A tyrosine on a strand of the target, the 8-oxo-dGTP diphosphatase of Vibrio, lies where both helices and the trailing loop of a 69-residue minibinder converge. The structures and effects described here are computed predictions, with no binding measurements behind them.

Target sequence: MPPVHPCVSFLFIDQDKVLLEQRSKEKSCDPDMVAIPGGHMETGESQTETLLREIREELGVDALTYHYLCSLYHPTSELQLLHYYVVTQWQGEIQSHEADTVFWSKVTDFAPATEADKTALKELLRLQAEGLF

Starting binder: SKKAIRELIAKLIRRLLELYEELEEKGGDSEEIKAEIEFLWNFLKFLILKFSVYVPSPDDPNAPLDDDN

The predicted pose of the binder on its target:
């Protein structure tokens, strides 16, 4: 088995806020943490196919406008390769289908627990300062 | 340099892949290989957490995930 597991993470943004999740204590990976939502890529899927599938599965919405942000390694019991996407437009009402809850948080609070998620937020802020989102 | 750290991370990942294959060939029965895996994994974690190095984007984000070994 390869030790690197590709994943997609998605940053729903509303001005200065990002949608975060409170992960269940029962999760095998990063339990009981505040995190940027995401999931594993499946064999035969592209990053964008994974993105759209995971958003529908976790949040119950269809992403309409999204942009690649960055890719980072995240070590857990396995090494994850996280492809981060920014989502600026979606259709439907956001639900929490997998996490205990989802909530809006100021980007500058750096609320996610992991270094990878914090680094992704730093990149988002850099691009927002340049007027790109 | 950040380039040197990216290259070291890539080398460590490749070496870990080789060690997992070698351990599998021995039916998971080698304390020497397990110890090397643990050492390299801890070093890799240290590098990733300390330096927060961006990984280059793939050439085509719409390409399907292939069976890479």
């Amino acid at each position: 088995m390869p030790p690197v597991h590709p994943c997609v993470s998605f940053l729903f943004i509303d001005q200065d806020k990002v949608l975060l999740e409170q992960r269940s204590k029962e999760k095998s990976c990063d339990p009981d943490m505040v995190a940027i939502p995401g999931g594993h890529m499946e064999t035969g899927e592209s990053q964008t196919e994974t993105l759209l599938r995971e958003i529908r599965e976790e949040l119950g919405v269809d992403a309409l406008t999204y942009h690649y942000l960055c890719s980072l390694y995240h070590p857990t019991s396995e090494l994850q390769l996280l492809h981060y996407y920014v989502v600026t437009q979606w259709q439907g009402e956001i639900q929490s289908h997998e996490a205990d809850t989802v909530f809006w948080s100021k980007v500058t609070d750096f609320a996610p627990a992991t270094e990878a998620d914090k680094t992704a937020l730093k990149e988002l802020l850099r691009l927002q300062a340049e007027g790109l989102f | 340099s950040k380039k040197a750290i990216r290259e070291l991370i890539a080398k460590l990942i490749r070496r870990l892949l080789e060690l997992y294959e070698e351990l599998e060939e021995k039916g998971g029965d080698s304390e020497e290989i397990k110890a090397e895996i643990e050492f390299l994994w801890n070093f890799l974690k240290f590098l990733i957490l300390k330096f927060s190095v961006y990984v280059p984007s793939p050439d085509d984000p719409n390409a399907p995930l292939d069976d890479d070994n």

Each design makes two replacements in the parent, the best binder up to that point.

## Design 1: S52->M and Y54->R

In the binder's loop, S52 grazes target L72 and T119, while Y54 lies against C70, L72, T119 and E123, hydrogen-bonding to the last. Computed against the parent, the pair is strongly positive for binding and is carried forward. M52 spreads over target L72, E115, A116 and T119, and R54 forms a salt bridge with E123. Added nonpolar contact and charge pairing may both contribute.

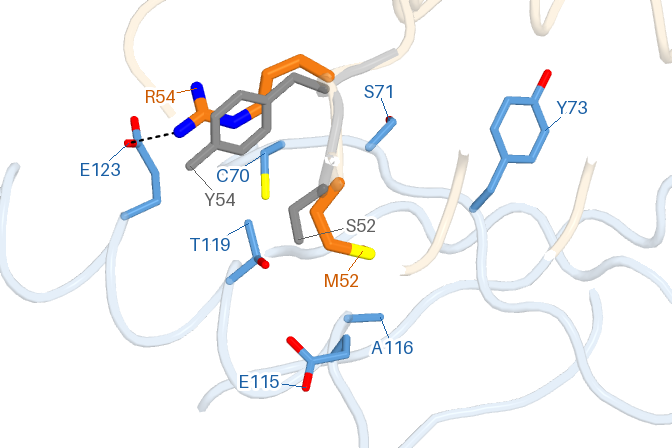
Y54->R and S52->M near target E115, T119 and E123, with old side chains gray, new ones orange and target residues blue. Dashes in these pictures mark polar contacts in a single prediction; the text goes by what most predictions agree on, which may be fewer bonds.

## Design 2: K45->Y and V55->R

K45, on the binder's second helix, touches target P75. Loop residue V55 makes a backbone-to-backbone hydrogen bond with target S71 and nestles among L72, Y73 and L81. Following the replacements, the modelled complex shows severely impaired binding, and the parent stays. No reliable pose emerges, but a long, charged arginine plausibly suits the valine's nonpolar niche poorly.

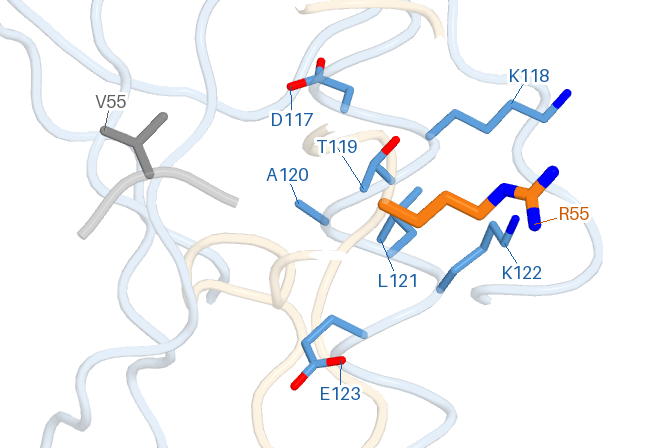
V55->R laid onto the parent's pose, with target residues D117 through E123.

## Design 3: M52->F and V55->S

Binder M52 covers target L72, E115, A116 and T119, and V55 lies along the S71 strand. This variant is predicted to bind far less avidly than the parent. Its placement is uncertain; a rigid ring at 52 or lost nonpolar surface at 55 could be responsible.

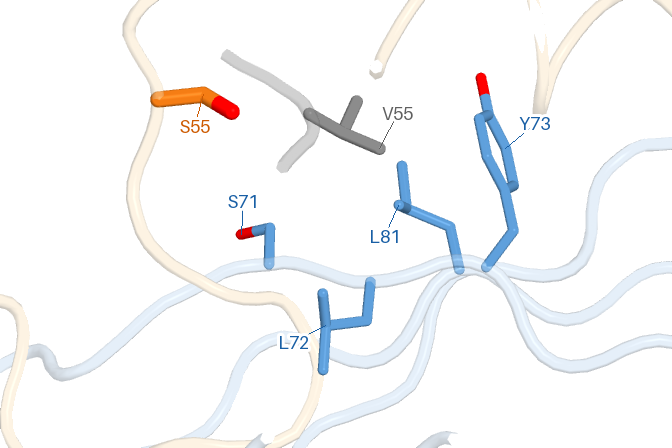
V55->S superimposed on the parent's pose beside target S71, L72, Y73 and L81.

## Design 4: I48->L and S57->Y

I48, on the second helix, rests on target Y73 and P75, while loop residue S57 touches target Y68 and hydrogen-bonds to Q47. For this pair, the model expects binding to fall sharply. L48 keeps the same partners, and Y57 retains Y68, but both Y57 and binder D59 lose target Q47. That loss may be the cost, though leucine's different branching could also matter.

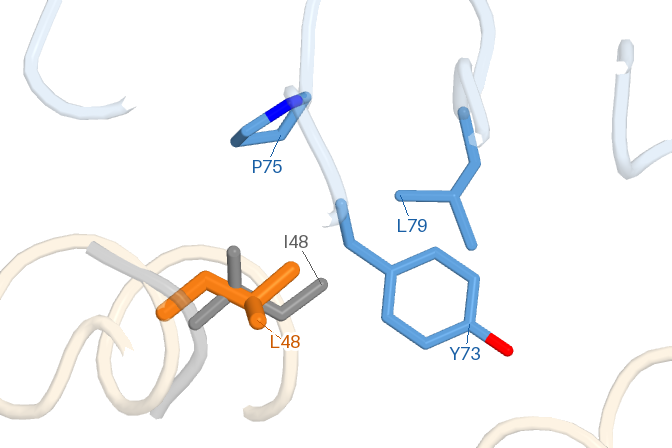
I48->L beside target Y73, P75 and L79.

## Design 5: L17->W and M52->I

L17, on the first helix, only brushes target M1 and P2; M52 reaches from target L72 to the helix bearing E115. Predicted affinity turns out much lower. W17 meets target P2 and P3, but I52 loses L72 and A116, suggesting that a shorter, branched side chain cannot span methionine's patch.

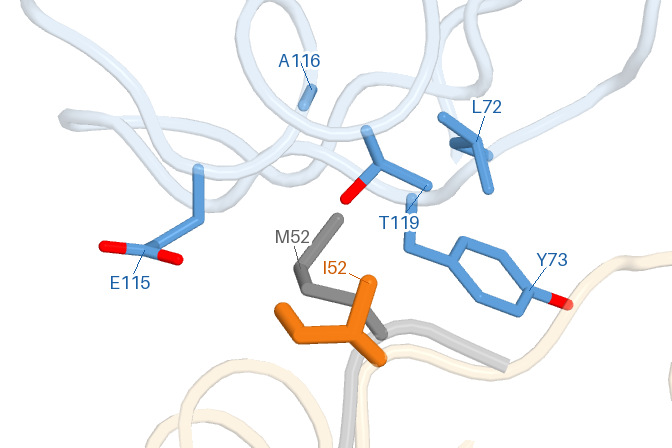
M52->I with target L72, E115, A116 and T119.

## Design 6: L49->W and R54->N

Second-helix L49 contacts target P75 and E115, and R54 pairs with target E123. What happens to computed binding is that it drops steeply. The model finds no dependable arrangement. Tryptophan may crowd the leucine's space, and neutral asparagine cannot preserve the salt bridge.

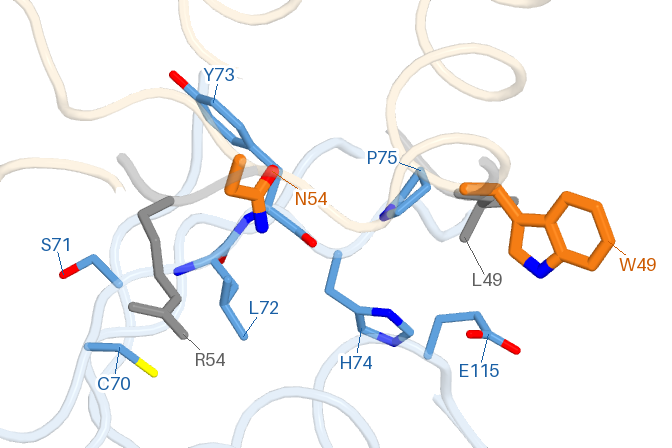
R54->N and L49->W laid onto the parent's pose, with target C70 through P75 and E115.

## Design 7: K45->Y and R54->M

Binder K45 leans on target P75, and R54 holds its salt bridge to target E123. Computed against the parent, the result is positive for binding, and this design becomes the parent. Y45 stays on P75, while M54 touches target C70 and E123; binder L17 and W41 also gain target P3, and I48 gains L79. The salt bridge thus appears dispensable. A ring against proline or methionine against cysteine could explain the gain, and the tolerance of Y45 points to V55->R as the liability in design 2.

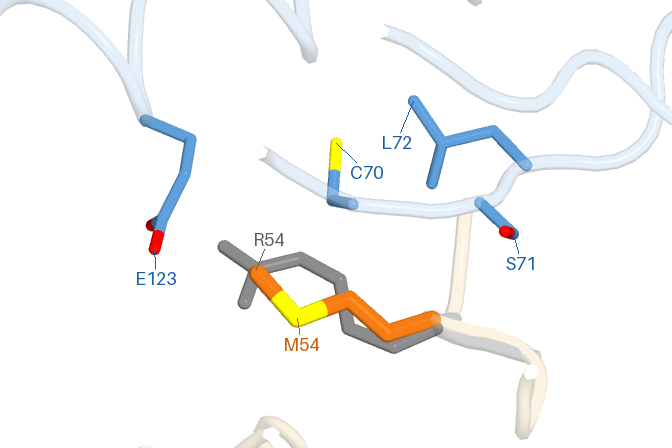
R54->M beside target C70, S71, L72 and E123.

## Design 8: V55->R and D59->E

V55 is paired with target S71, and D59, farther along the loop, hydrogen-bonds to the backbone of target Q47. Following the replacements, the complex shows greatly impaired predicted binding. No trustworthy pose results. A second collapse with R55, alongside a different partner, strengthens the case against arginine here.

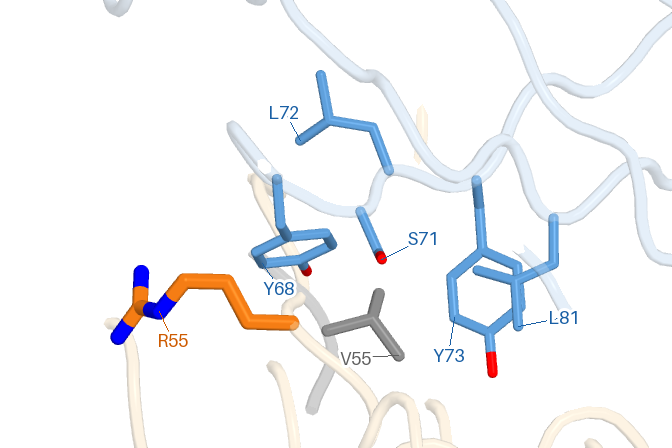
V55->R overlaid on the parent's pose among target S71, L72, Y73 and L81.

## Design 9: M52->F and M54->W

In this parent, M52 touches target E115 and A116, and M54 touches target C70 and E123. The variant is expected to bind much less avidly. It cannot be placed with confidence, perhaps because bulky rings fit less readily than flexible methionines at one or both positions.

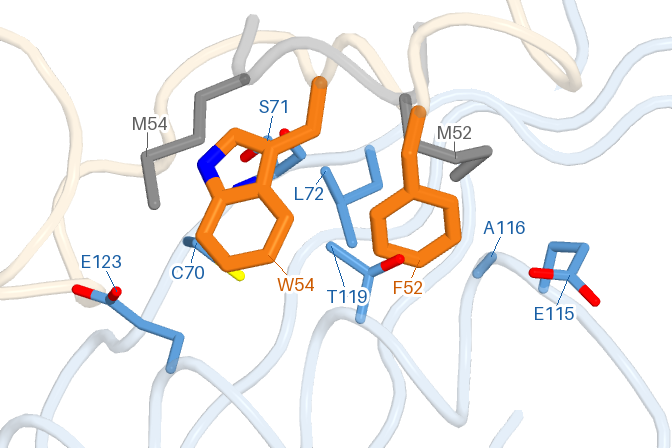
M52->F and M54->W laid onto the parent's pose near target C70, E115, A116 and E123.

## Design 10: V55->L and A63->M

Binder V55 sits against target S71, L72, Y73 and L81, and loop residue A63 against target Y68. The model expects binding to fall a long way. L55 keeps the backbone hydrogen bond but loses L72, M63 finds no stable partner, and binder S57 and D59 let go of target Q47. Either larger side chain may unseat the loop.

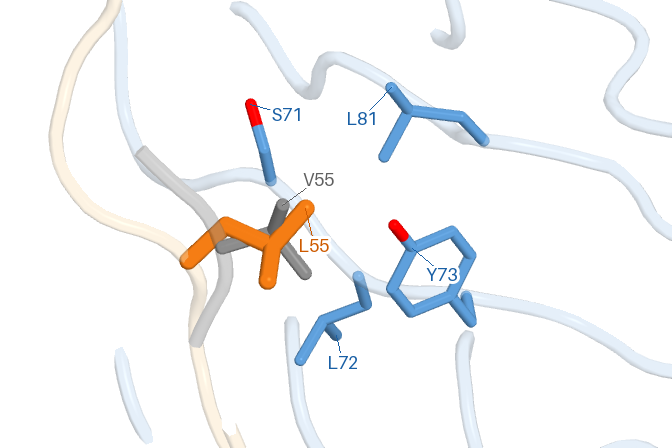
V55->L with target S71, L72, Y73 and L81.

## Design 11: I48->D and L49->F

On the second helix, I48 meets target Y73, P75 and L79, and L49 meets target P75 and E115. Modelled affinity turns out far lower. There is no credible pose to inspect, but burying aspartate against a nonpolar surface is usually costly, and phenylalanine may add crowding.

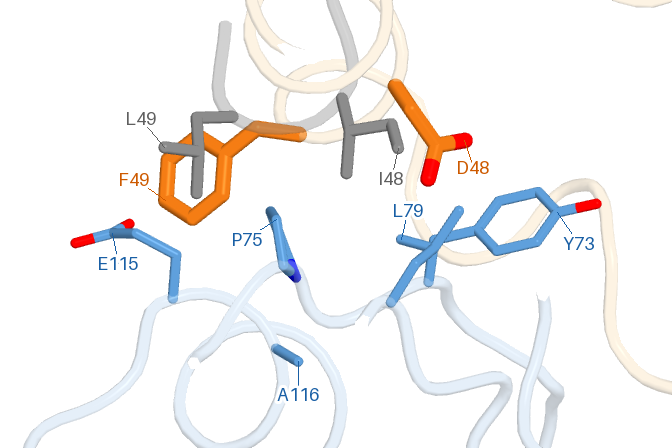
I48->D and L49->F superimposed on the parent's pose near target Y73, P75, L79 and E115.

## Design 12: I13->F and M52->S

First-helix I13 contacts target V4 and Y73, while M52 contacts target E115 and A116. Predicted binding goes down markedly. F13 adds target P2 and L79, but binder I9 loses Y73, and S52 keeps only a hydrogen bond to target T119. The ring may displace its helix, and serine probably cannot make up for methionine's nonpolar surface.

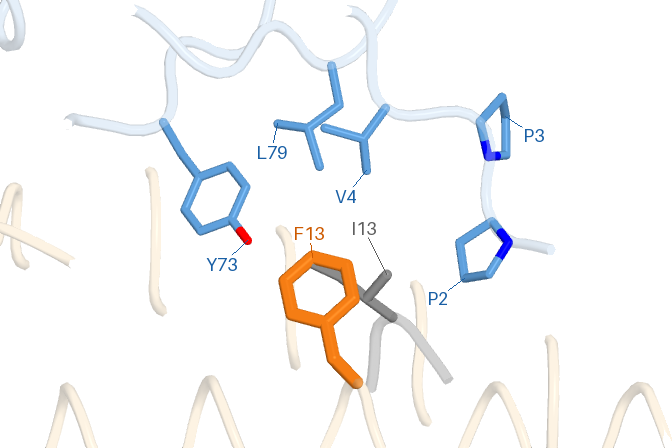
I13->F among target P2, P3, V4, Y73 and L79.

## Design 13: E24->D and D60->N

E24, on the first helix, has no lasting contact with the target, and loop residue D60 lies against target Y68. Computed against the parent, the pair is positive for binding, and both replacements are kept. D24 remains unengaged, whereas N60 retains Y68 and adds hydrogen bonds to target Q47 and Y85. An amide can donate as well as accept hydrogen bonds, a plausible advantage here, although the two replacements are not tested apart.

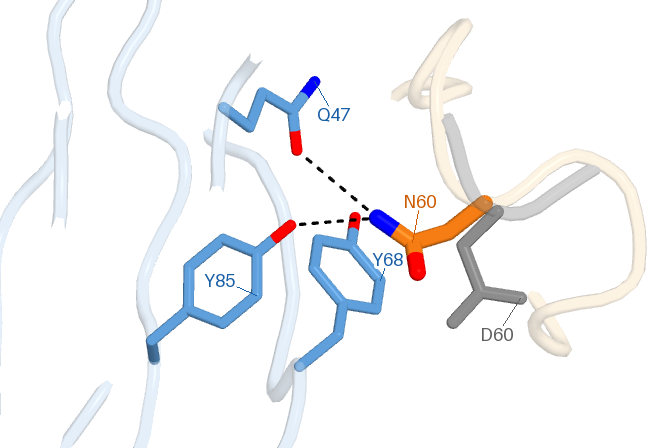
D60->N beside target Q47, Y68 and Y85.

## Design 14: I48->Y and V55->T

Binder I48 fits against target Y73, P75 and L79, and V55 against target S71 and Y73. Following these replacements, the modelled complex shows badly impaired binding. Its geometry is unresolved. Tyrosine may be too large at 48, and threonine, though shaped like valine, brings a hydroxyl into a largely nonpolar setting.

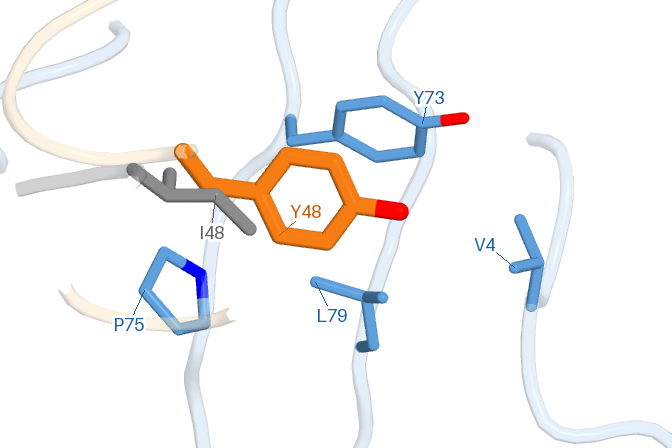
I48->Y laid onto the parent's pose with target V4, Y73, P75 and L79.

## Design 15: W41->F and N60->Y

Second-helix W41 touches target P3 and L79, while N60 links target Q47 and Y85 beside Y68. The variant is predicted to bind less avidly than the parent. F41 keeps both partners, and Y60 keeps Y68 and the bond to Y85 but loses Q47. The missing hydrogen bond or the smaller ring at 41 could account for the decline.

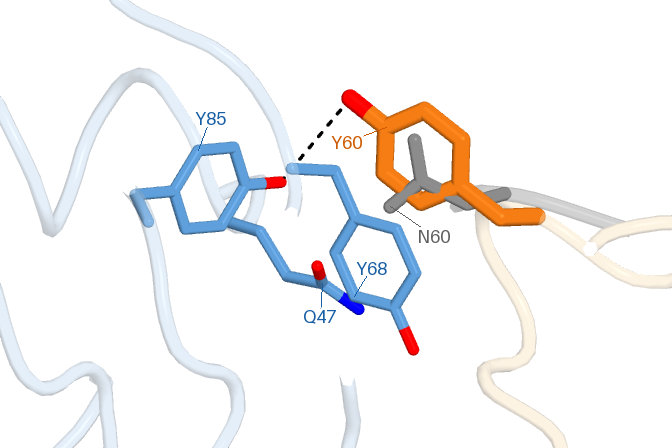
N60->Y beside target Q47, Y68 and Y85.

## Design 16: M54->P and D59->E

Binder M54 lies on target C70 and E123, and D59 bonds to the backbone of target Q47. The model expects binding to fall. P54 trades its partners for target L72, while E59 keeps the bond and adds target S46. Proline may constrain the loop just before its backbone pairing, though glutamate could share the blame.

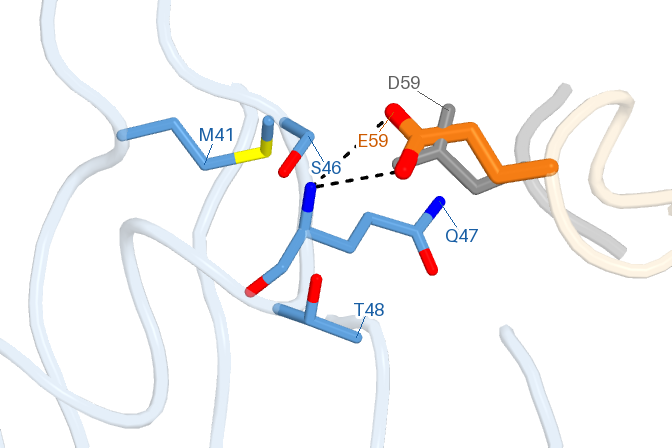
D59->E near target M41, S46, Q47 and T48.

## Design 17: M52->Q and D59->E

Binder M52 spans target L72, E115, A116 and T119, and D59 holds target Q47. Computed affinity turns out lower, so the parent stands. E59 again adds target S46, but Q52 retains only E115. Glutamine has roughly methionine's length, so its polar tip may be the difficulty; a cost from E59 cannot be excluded.

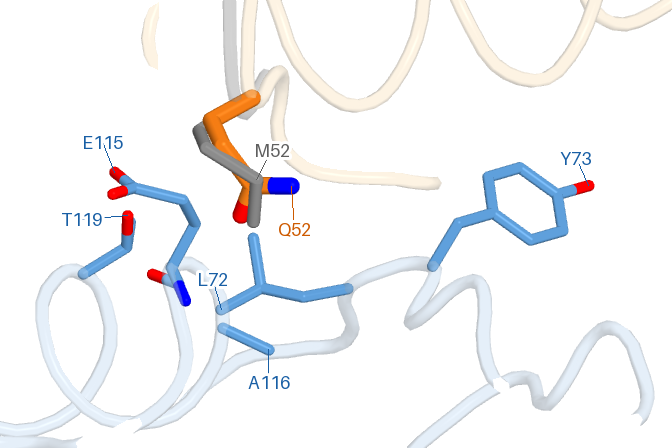
M52->Q with target L72, E115, A116 and T119.

## What the predictions favor

Design 13 is the best overall, with a confidently modelled interface and predicted binding far better than the start's. It carries E24->D, K45->Y, S52->M, Y54->M and D60->N.

Final binder: SKKAIRELIAKLIRRLLELYEELDEKGGDSEEIKAEIEFLWNFLYFLILKFMVMVPSPDNPNAPLDDDN

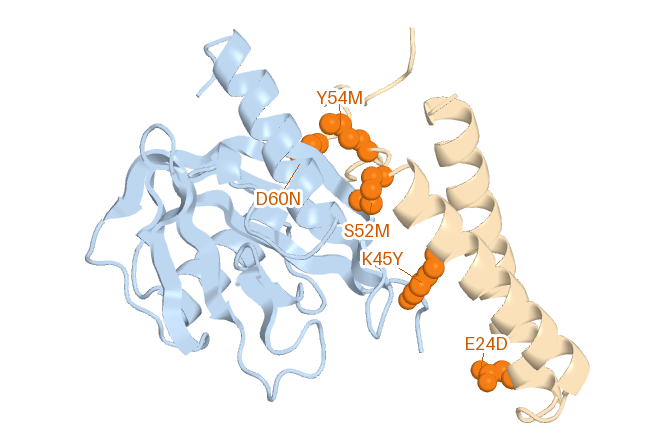
The whole final complex, with the target pale blue, the binder pale orange and side chains that differ from the start as orange spheres.

The predictions favor a nonpolar helical face over target P3, V4, Y73, P75 and L79, supplied by binder I9, I13, L17, W41, Y45, I48 and L49. Y45 also hydrogen-bonds to the backbone of target T76.

In the binder's loop, they favor flexible methionines at 52 and 54, bridging the target's strand and helix, and a compact valine at 55, where the backbone pairs with target S71. Short polar side chains at 57, 59 and 60 then hydrogen-bond to target Q47, with N60 also reaching Y85 and a small A63 resting on Y68.

Because replacements come in pairs, individual penalties remain inferences. The designs predicted to bind less well caution against charge, polarity or extra bulk at 55; short, polar or aromatic residues at 52; departures from isoleucine at 48; rings at 49; and changes that loosen the loop's hold on target Q47.